# Nanobody design review: a bacterial UspA domain-containing protein

Target sequence: MNIVVAYRKSHLHTKLLEEAIKQARTSEGTIHLITSLPGGPRQSVEELDESQNALDEAVQIVEKENIPCEAHLLVRGQSSGEDIVQFAQEHDAGLIIIGVEKKSKVGKFIMGSTAQHVVLQADCPVFTVK

Starting nanobody (both chains are numbered sequentially): QVQLVESGGGPVEAGGSLRLSCAASGRTSSIRAMAWFRQAPGKEREFLSVLSKSGNIHSIADSVKGRFTMSRDPAKITVYLQMNGLKPEDTAVYYCAADSRDDPGRPVDLWDMSDWGQGTQVTVSS

Folding the sequences together gives this model.
Amino acid sequence: MNIVVAYRKSHLHTKLLEEAIKQARTSEGTIHLITSLPGGPRQSVEELDESQNALDEAVQIVEKENIPCEAHLLVRGQSSGEDIVQFAQEHDAGLIIIGVEKKSKVGKFIMGSTAQHVVLQADCPVFTVK
Amino acid sequence: QVQLVESGGGPVEAGGSLRLSCAASGRTSSIRAMAWFRQAPGKEREFLSVLSKSGNIHSIADSVKGRFTMSRDPAKITVYLQMNGLKPEDTAVYYCAADSRDDPGRPVDLWDMSDWGQGTQVTVSS
């Protein structure tokens, strides 16, 4: 099974990888870590570097657990949510794992536009991590 | 100022391979990134791969994934594009580009490189 993880280095990155590893062991799956940068006329090389370095670190974490892992830095000119859904379709993903914000100081659950798009538009189950 | 000279293009049969080279001269110590682009007839210029100052290579074009590999000569300011499994749709002018602006605090804009080569033609026949 192909498991797609919408990955950025954030306060959730450990939980994202732990859940991806757990799901991959259960399904004997392959983890696809993706970072989507919409790009545009001002896409910087430094942001590509930072994103690739974060993905490389995450691949090392997953591979230490003896799980097949590929990293994908996507710059395809579309929103991150569209990019993630399209990637999952192209790879016949059986699961998407994505981070969402916990409740704010006033107790509201806050979900960013990328997570909202993926939850609503994906053709496979979406596992949210908070 | 940096000058870039591409070489290694030419005709090749489908399924074949080519290795493009780009040699930089001039103020090469100011180079912050080097990149490969291509432009097929009637199409917009397509980004293929970039080598950053940190030594990372980013190859993000889906159309060539797994077939094209960028590399560098660590002894010289020379980058390469190894092209395998060539297809007729790979026919294009291939450009080497670099950013050599003396502005180390500002990010390198992938789509606004300061220096461009004249290009080398790759023609893939069926």
């Amino acid at each position: 099974m192909n498991i797609v993880v919408a990955y950025r280095k954030s306060h959730l990155h450990t939980k994202l990888l732990e859940e991806a590893i757990k799901q991959a062991r259960t399904s004997e799956g392959t983890i696809h870590l993706i970072t989507s940068l919409p790009g545009g006329p001002r896409q910087s090389v430094e942001e590509l570097d930072e994103s690739q370095n974060a993905l490389d670190e995450a691949v090392q974490i997953v591979e230490k657990e003896n799980i097949p892992c590929e990293a994908h830095l996507l710059v395809r000119g579309q929103s991150s949510g569209e990019d993630i859904v399209q990637f999952a379709q192209e790879h016949d993903a059986g699961l998407i794992i994505i981070g969402v914000e916990k409740k704010s100081k006033v107790g509201k659950f806050i979900m960013g536009s990328t997570a909202q798009h993926v939850v609503l538009q994906a053709d496979c189950p979406v596992f949210t991590v908070k | 100022q940096v000058q870039l000279v591409e070489s290694g293009g030419g005709p090749v049969e489908a399924g074949g391979s080519l290795r493009l080279s780009c040699a930089a001269s001039g103020r090469t110590s100011s180079i912050r990134a080097m990149a490969w682009f291509r432009q097929a007839p009637g199409k917009e210029r397509e980004f293929l791969s970039v080598l950053s100052k940190s030594g990372n290579i980013h190859s993000i074009a889906d159309s060539v994934k797994g077939r094209f590999t960028m590399s560098r000569d660590p002894a010289k300011i020379t980058v390469y594009l190894q092209m395998n499994g060539l297809k007729p749709e790979d026919t294009a002018v291939y450009y080497c580009a670099a950013d050599s602006r003396d502005d180390p605090g500002r990010p390198v804009d992938l789509w606004d490189m300061s220096d461009w080569g004249q290009g080398t033609q790759v023609t893939v026949s069926s």

Every structure here is computed, and every verdict on binding is inferred from those models rather than measured.

## CDR3 and its neighbours

Val50Ile+Val108Ile+Asp109Ser is predicted to be deleterious relative to the starting nanobody, the first parent. There, Val50 in CDR2 and Val108 in CDR3 both rest against target Val45, and Val108 also hydrogen-bonds through its backbone to target Val45 and Glu46. Asp109 only grazes the target. The candidate yields no reliable pose, perhaps because the larger isoleucines crowd Val45.

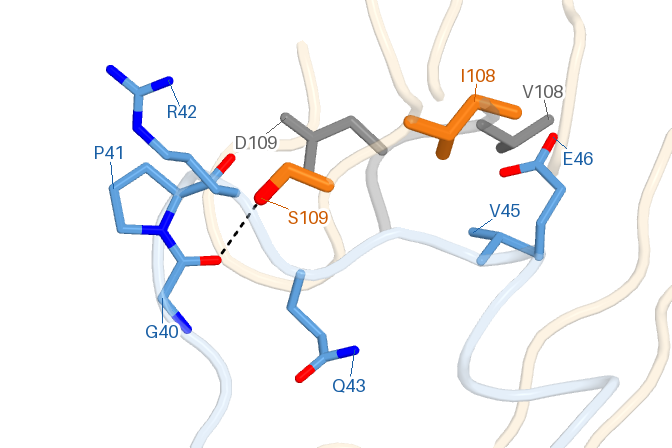
Val108Ile and Asp109Ser beside target Gly40 to Gln43, Val45 and Glu46, with old side chains gray, new ones orange and target residues blue. Here and below, any dashes link polar atoms that lie close in one sampled model; the text goes by what most predictions agree on, which may be fewer bonds.

Trp111Gly, in CDR3, is predicted to be strongly beneficial and becomes the parent. The tryptophan merely brushes target Gly40 and Gln43, whereas glycine forms a main-chain hydrogen bond with target Pro41. Shedding the side chain probably lets the two backbones meet, which seems to outweigh the loss of binder Leu110's packing on target Leu48.

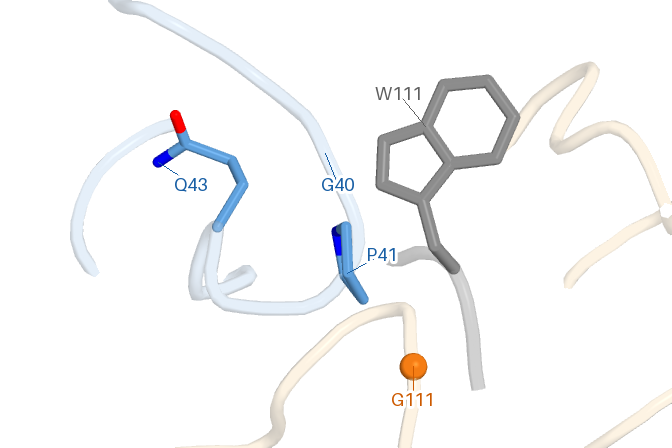
Trp111Gly beside target Gly40, Pro41 and Gln43.

For Ala33Ile+Arg106His+Val108Met, the predicted effect is strongly deleterious, and the parent stays. Its Ala33, in CDR1, joins Val108 against target Val45, while Arg106 hardly reaches target Glu46. No dependable pose emerges. Added bulk around Val45 is again a possible cause, though the substitutions cannot be separated.

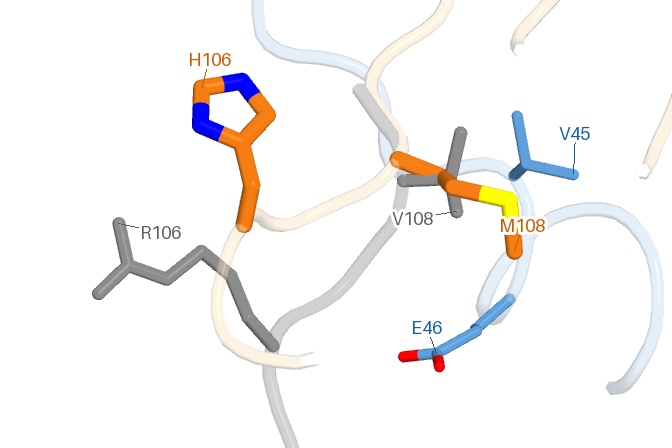
Val108Met and Arg106His near target Val45 and Glu46.

Ala33Met+Ser52Arg+Gly111Asn is also predicted to be strongly deleterious. It enlarges three small binder residues: Ala33 against target Val45, Ser52 in CDR2, which hydrogen-bonds to target Asp49, and Gly111 at target Pro41. Any of them may lack room, but the candidate has no trustworthy pose to show which.

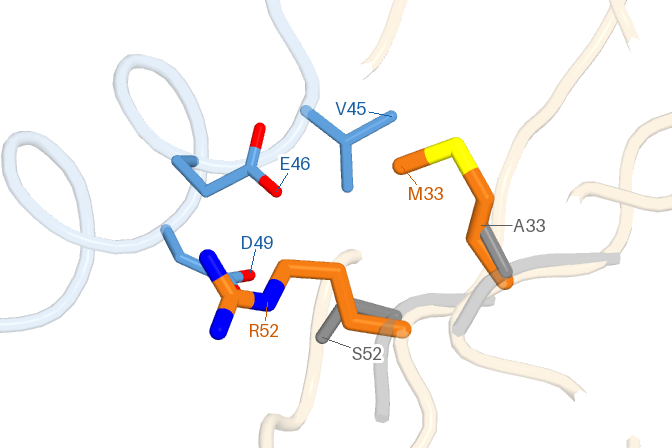
Ser52Arg and Ala33Met near target Val45, Glu46 and Asp49, with the candidate laid onto the parent's pose.

## The target's Gly39–Ser44 loop and adjoining helix

His58Tyr+Asp109Tyr+Leu110Phe is predicted to be beneficial, and all three substitutions carry forward. In CDR2, Tyr58 keeps histidine's hydrogen bond to target Asp49 and its packing on Leu48 and Gln52, and now also lies against Asp49 and Leu73. Tyr109 covers target Ser44 as well as Arg42, which the aspartate already met. Phe110 retains leucine's packing and backbone bond with target Gln43, and spreads onto Gly39, Pro41, Val45 and Leu48.

Binder Asn56 loses a hydrogen bond to target Asn53. Broader coverage by the aromatic rings plausibly more than compensates, but the credit belongs to the set.

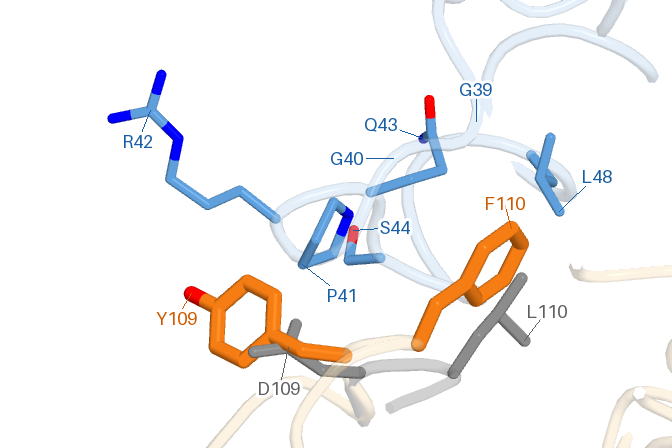
Leu110Phe and Asp109Tyr against target Gly39 to Ser44 and Leu48.

Gly111Tyr is predicted to be deleterious, so glycine stays. The ring packs on target Gly40 and Pro41, but the main-chain bond to Pro41 disappears. Together with the earlier tryptophan, this suggests that close backbone approach is worth more here than side-chain contact.

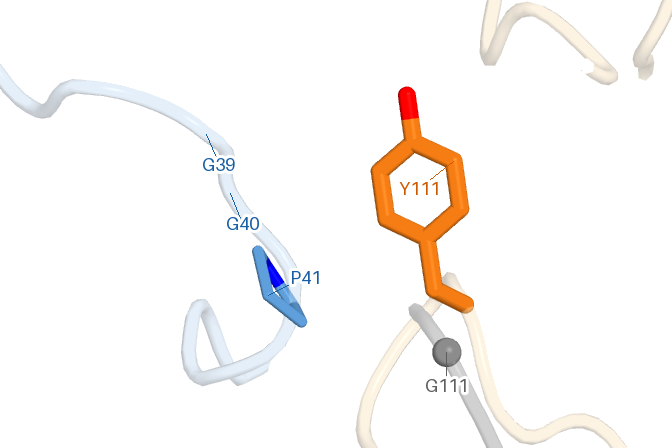
Gly111Tyr beside target Gly39, Gly40 and Pro41.

The prediction for Asp99Glu+Tyr109Trp+Gly111Tyr is likewise deleterious. Position 99 in CDR3 has no lasting target contact with either acid. Trp109 adds target Gln43 to the tyrosine's contacts, and binder Arg32 gains a salt bridge with target Glu46. Yet Tyr111, now resting only on target Gly40, again lacks the Pro41 bond, which may be enough to explain the result.

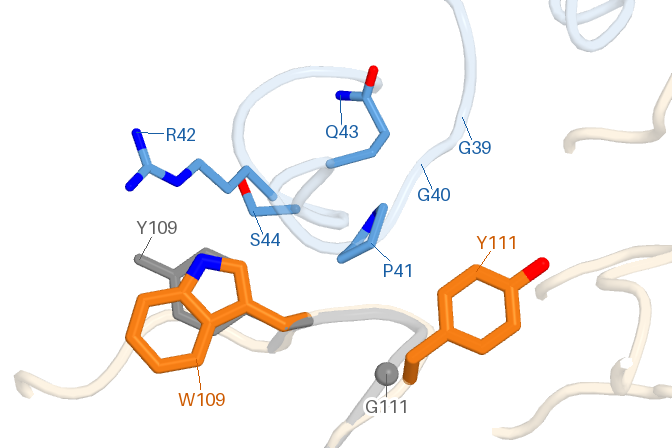
Tyr109Trp and Gly111Tyr along target Gly39 to Ser44.

Tyr58Arg+Tyr109Ser+Gly111Ser is predicted to be strongly deleterious. It removes the rings that cover the target's helix at Leu48 and its loop at Arg42, and puts a side chain on the residue bonded to target Pro41. The model cannot place this candidate with confidence, so the share of each change is unknown.

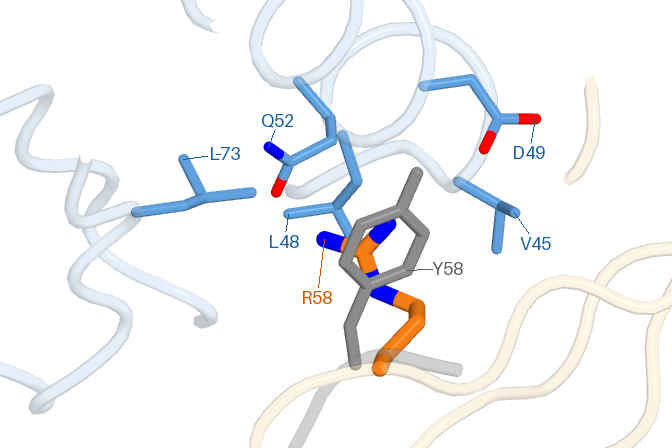
Tyr58Arg near target Val45, Leu48, Asp49, Gln52 and Leu73, with the candidate laid onto the parent's pose.

With Ser52Lys+Ser54Val+Tyr109His, the predicted outcome is again strongly deleterious. Both parent serines, in CDR2, hydrogen-bond to target Asp49. Lys52 substitutes a salt bridge and packs on target Val45 and Asp49, while Val54, which has no hydroxyl, loses steady contact. His109 keeps target Arg42 and Ser44 and adds Gln43. The contacts do not fully explain so large a drop, although small hydrogen-bond donors may fit around Asp49 better.

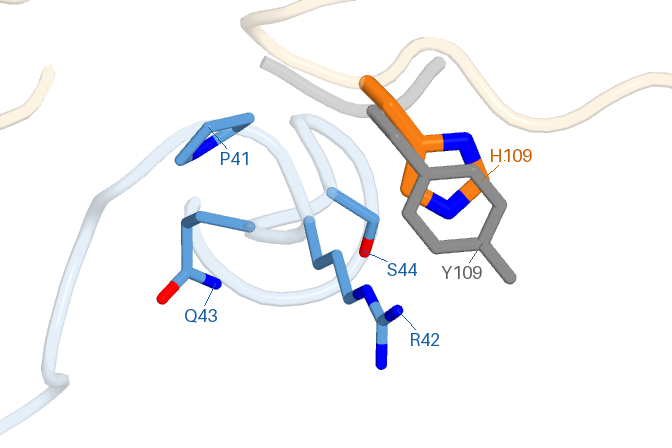
Tyr109His beside target Pro41 to Ser44.

Val108His+Tyr109Ile+Phe110Asp is predicted to be strongly deleterious too. The pose shifts, and CDR3 slips along the target by about one residue. Binder Pro107 takes over Val108's backbone bond to target Val45, and Gly105 bonds to target Glu46. His108 moves to target Arg42 and Ser44, Ile109 inherits the bond to target Gln43, and Asp110 displaces Gly111 at target Pro41. Backbone pairing thus survives, but Phe110's broad nonpolar coverage does not, a likely part of the cost.

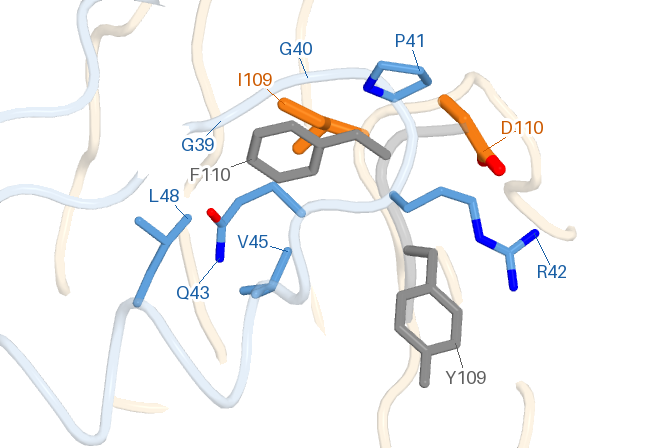
Phe110Asp and Tyr109Ile near target Gly39 to Gln43, Val45 and Leu48.

Ser52Thr+Val108Met+Gly111Phe gives another strongly deleterious prediction. The larger residues replace the parent's contacts with target Asp49, Val45 and Pro41, respectively, and no convincing pose remains. Phe111 is suspect by analogy with tyrosine and tryptophan, but the other substitutions may contribute.

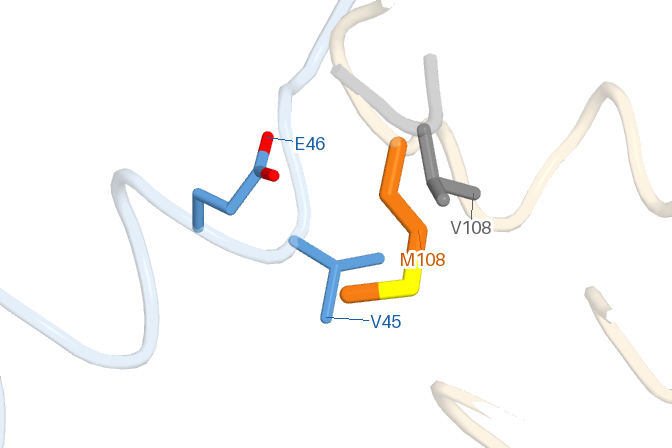
Val108Met beside target Val45 and Glu46.

## CDR2 and the helix around target Asp49

Tyr58Ser is predicted to be deleterious. Tyrosine spans target Leu48, Asp49, Gln52 and Leu73, while serine scarcely reaches Gln52. The pose shifts, and binder Ser54 and Asn56 lose their hydrogen bonds to target Asp49. New contacts, from binder Phe47 to target Leu48 and Val75 and from binder Asp62 to target His72, do not make up the difference. The tyrosine appears to help hold CDR2 in position.

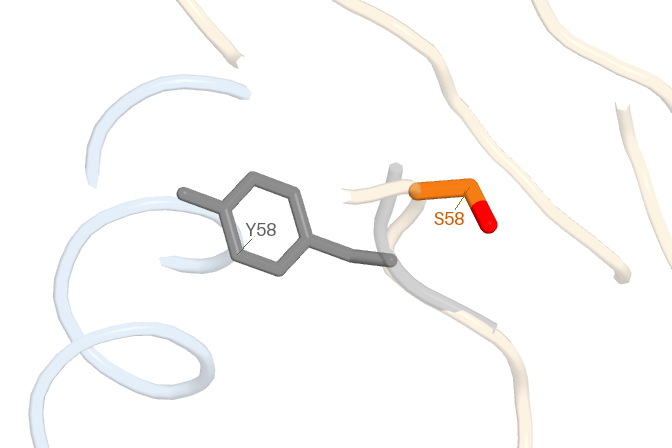
Tyr58Ser, with the parent laid onto the new pose and no target residue close enough to draw.

Ser52Gly+Asn56Gly+Tyr58Arg is predicted to be deleterious as well. The glycines give up the side-chain hydrogen bonds to target Asp49. Arg58 forms a salt bridge with that aspartate and a hydrogen bond to target Asn53, but loses the tyrosine's packing, and binder Phe47 again settles on target Leu48 and Val75. Charge pairing here seems insufficient to replace the ring and the lost donors together.

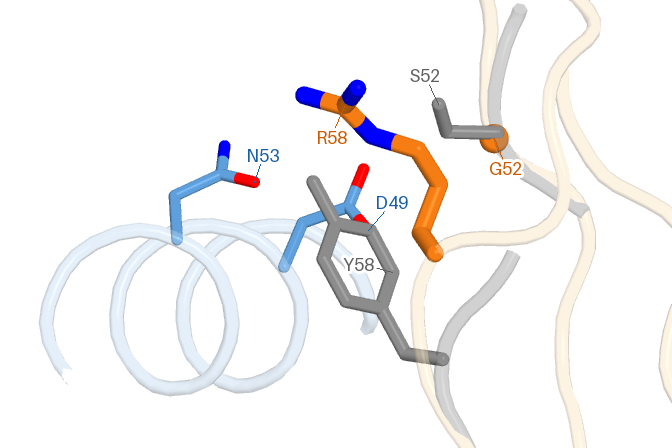
Tyr58Arg and Ser52Gly near target Asp49 and Asn53, with the parent laid onto the new pose.

Ser54His+Tyr58Ile+Tyr109Trp also leaves the parent in place, being predicted to be deleterious. His54 preserves the hydrogen bond to target Asp49, and Trp109 again adds target Gln43. Elsewhere, binder Ser52, Asn56 and Phe110 gain contacts with target Asp49, Asn53 and Gly40, respectively. Ile58, however, keeps only target Leu48 and cannot hydrogen-bond through its side chain, making it the likeliest liability.

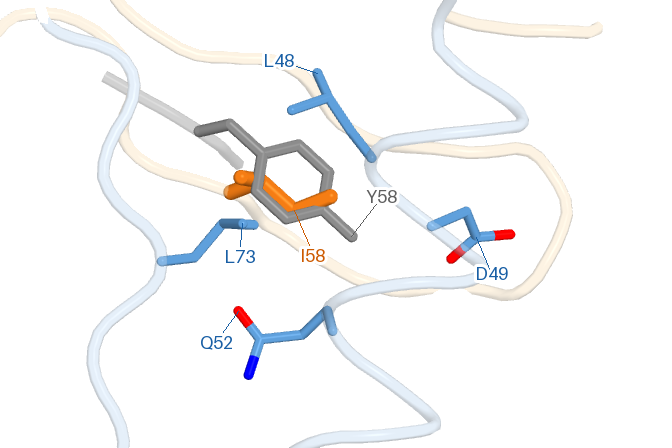
Tyr58Ile near target Leu48, Asp49, Gln52 and Leu73.

Ser30Asn+Asn56Arg+Met113Trp is predicted to be beneficial and replaces the parent. Position 30 in CDR1 makes no persistent target contact before or after. Where Asn56 offers a hydrogen bond to target Asp49, the long, positive Arg56 forms salt bridges with target Asp49 and Asp56, packs on Gln52 and hydrogen-bonds to Asn53. In CDR3, Trp113 reaches target Val45, which methionine does not steadily touch, and Phe110 adds target Ser44. Arginine and tryptophan are both plausible contributors, but neither is tested alone.

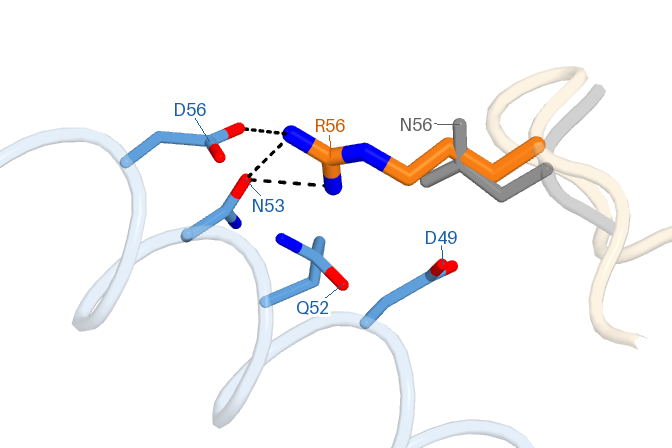
Asn56Arg beside target Asp49, Gln52, Asn53 and Asp56.

## What the target asks of a binder

The best design carries Ser30Asn+Asn56Arg+His58Tyr+Asp109Tyr+Leu110Phe+Trp111Gly+Met113Trp. It is predicted to be a large improvement on the start, with a confidently modelled interface.

Final nanobody: QVQLVESGGGPVEAGGSLRLSCAASGRTSNIRAMAWFRQAPGKEREFLSVLSKSGRIYSIADSVKGRFTMSRDPAKITVYLQMNGLKPEDTAVYYCAADSRDDPGRPVYFGDWSDWGQGTQVTVSS

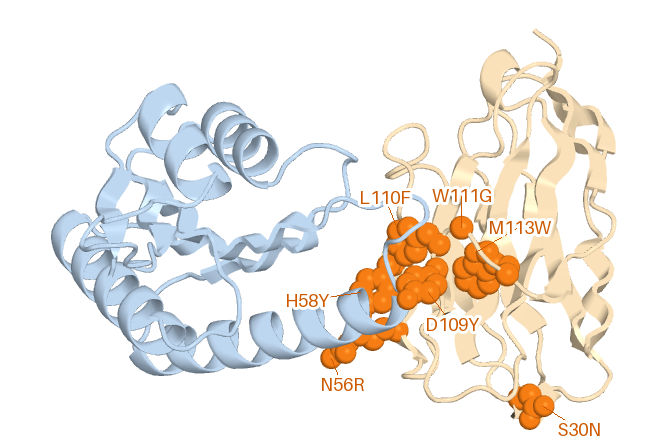
The final complex, with the target pale blue, the binder pale orange and side chains that differ from the start as orange spheres.

Along the target's loop and the start of its helix, the predictions favor backbone pairing: binder Val108 with target Val45 and Glu46, Phe110 with Gln43, and Gly111 with Pro41. Glycine at 111 has the most direct support. Aromatic rings at 109 and 110 are favored as part of a set, with Phe110 spreading from the loop to target Leu48 and Val75. Around target Val45, the best model keeps small residues at binder positions 33, 50 and 108 and adds Trp113.

On the helix, the predictions favor small donors at binder positions 52 and 54 for target Asp49, and an arginine at 56 that also reaches target Asp56. Tyrosine at 58 supplies both broad packing and hydrogen bonding.

The clearest things to avoid are a bulky residue at 111 and cutting Tyr58 back to serine. Enlarging positions 33, 50, 52 or 108, or putting an acid at 110, also looks unfavorable, though only in combination with other substitutions. A new salt bridge is no guarantee of a better prediction when existing packing or hydrogen bonds are lost with it.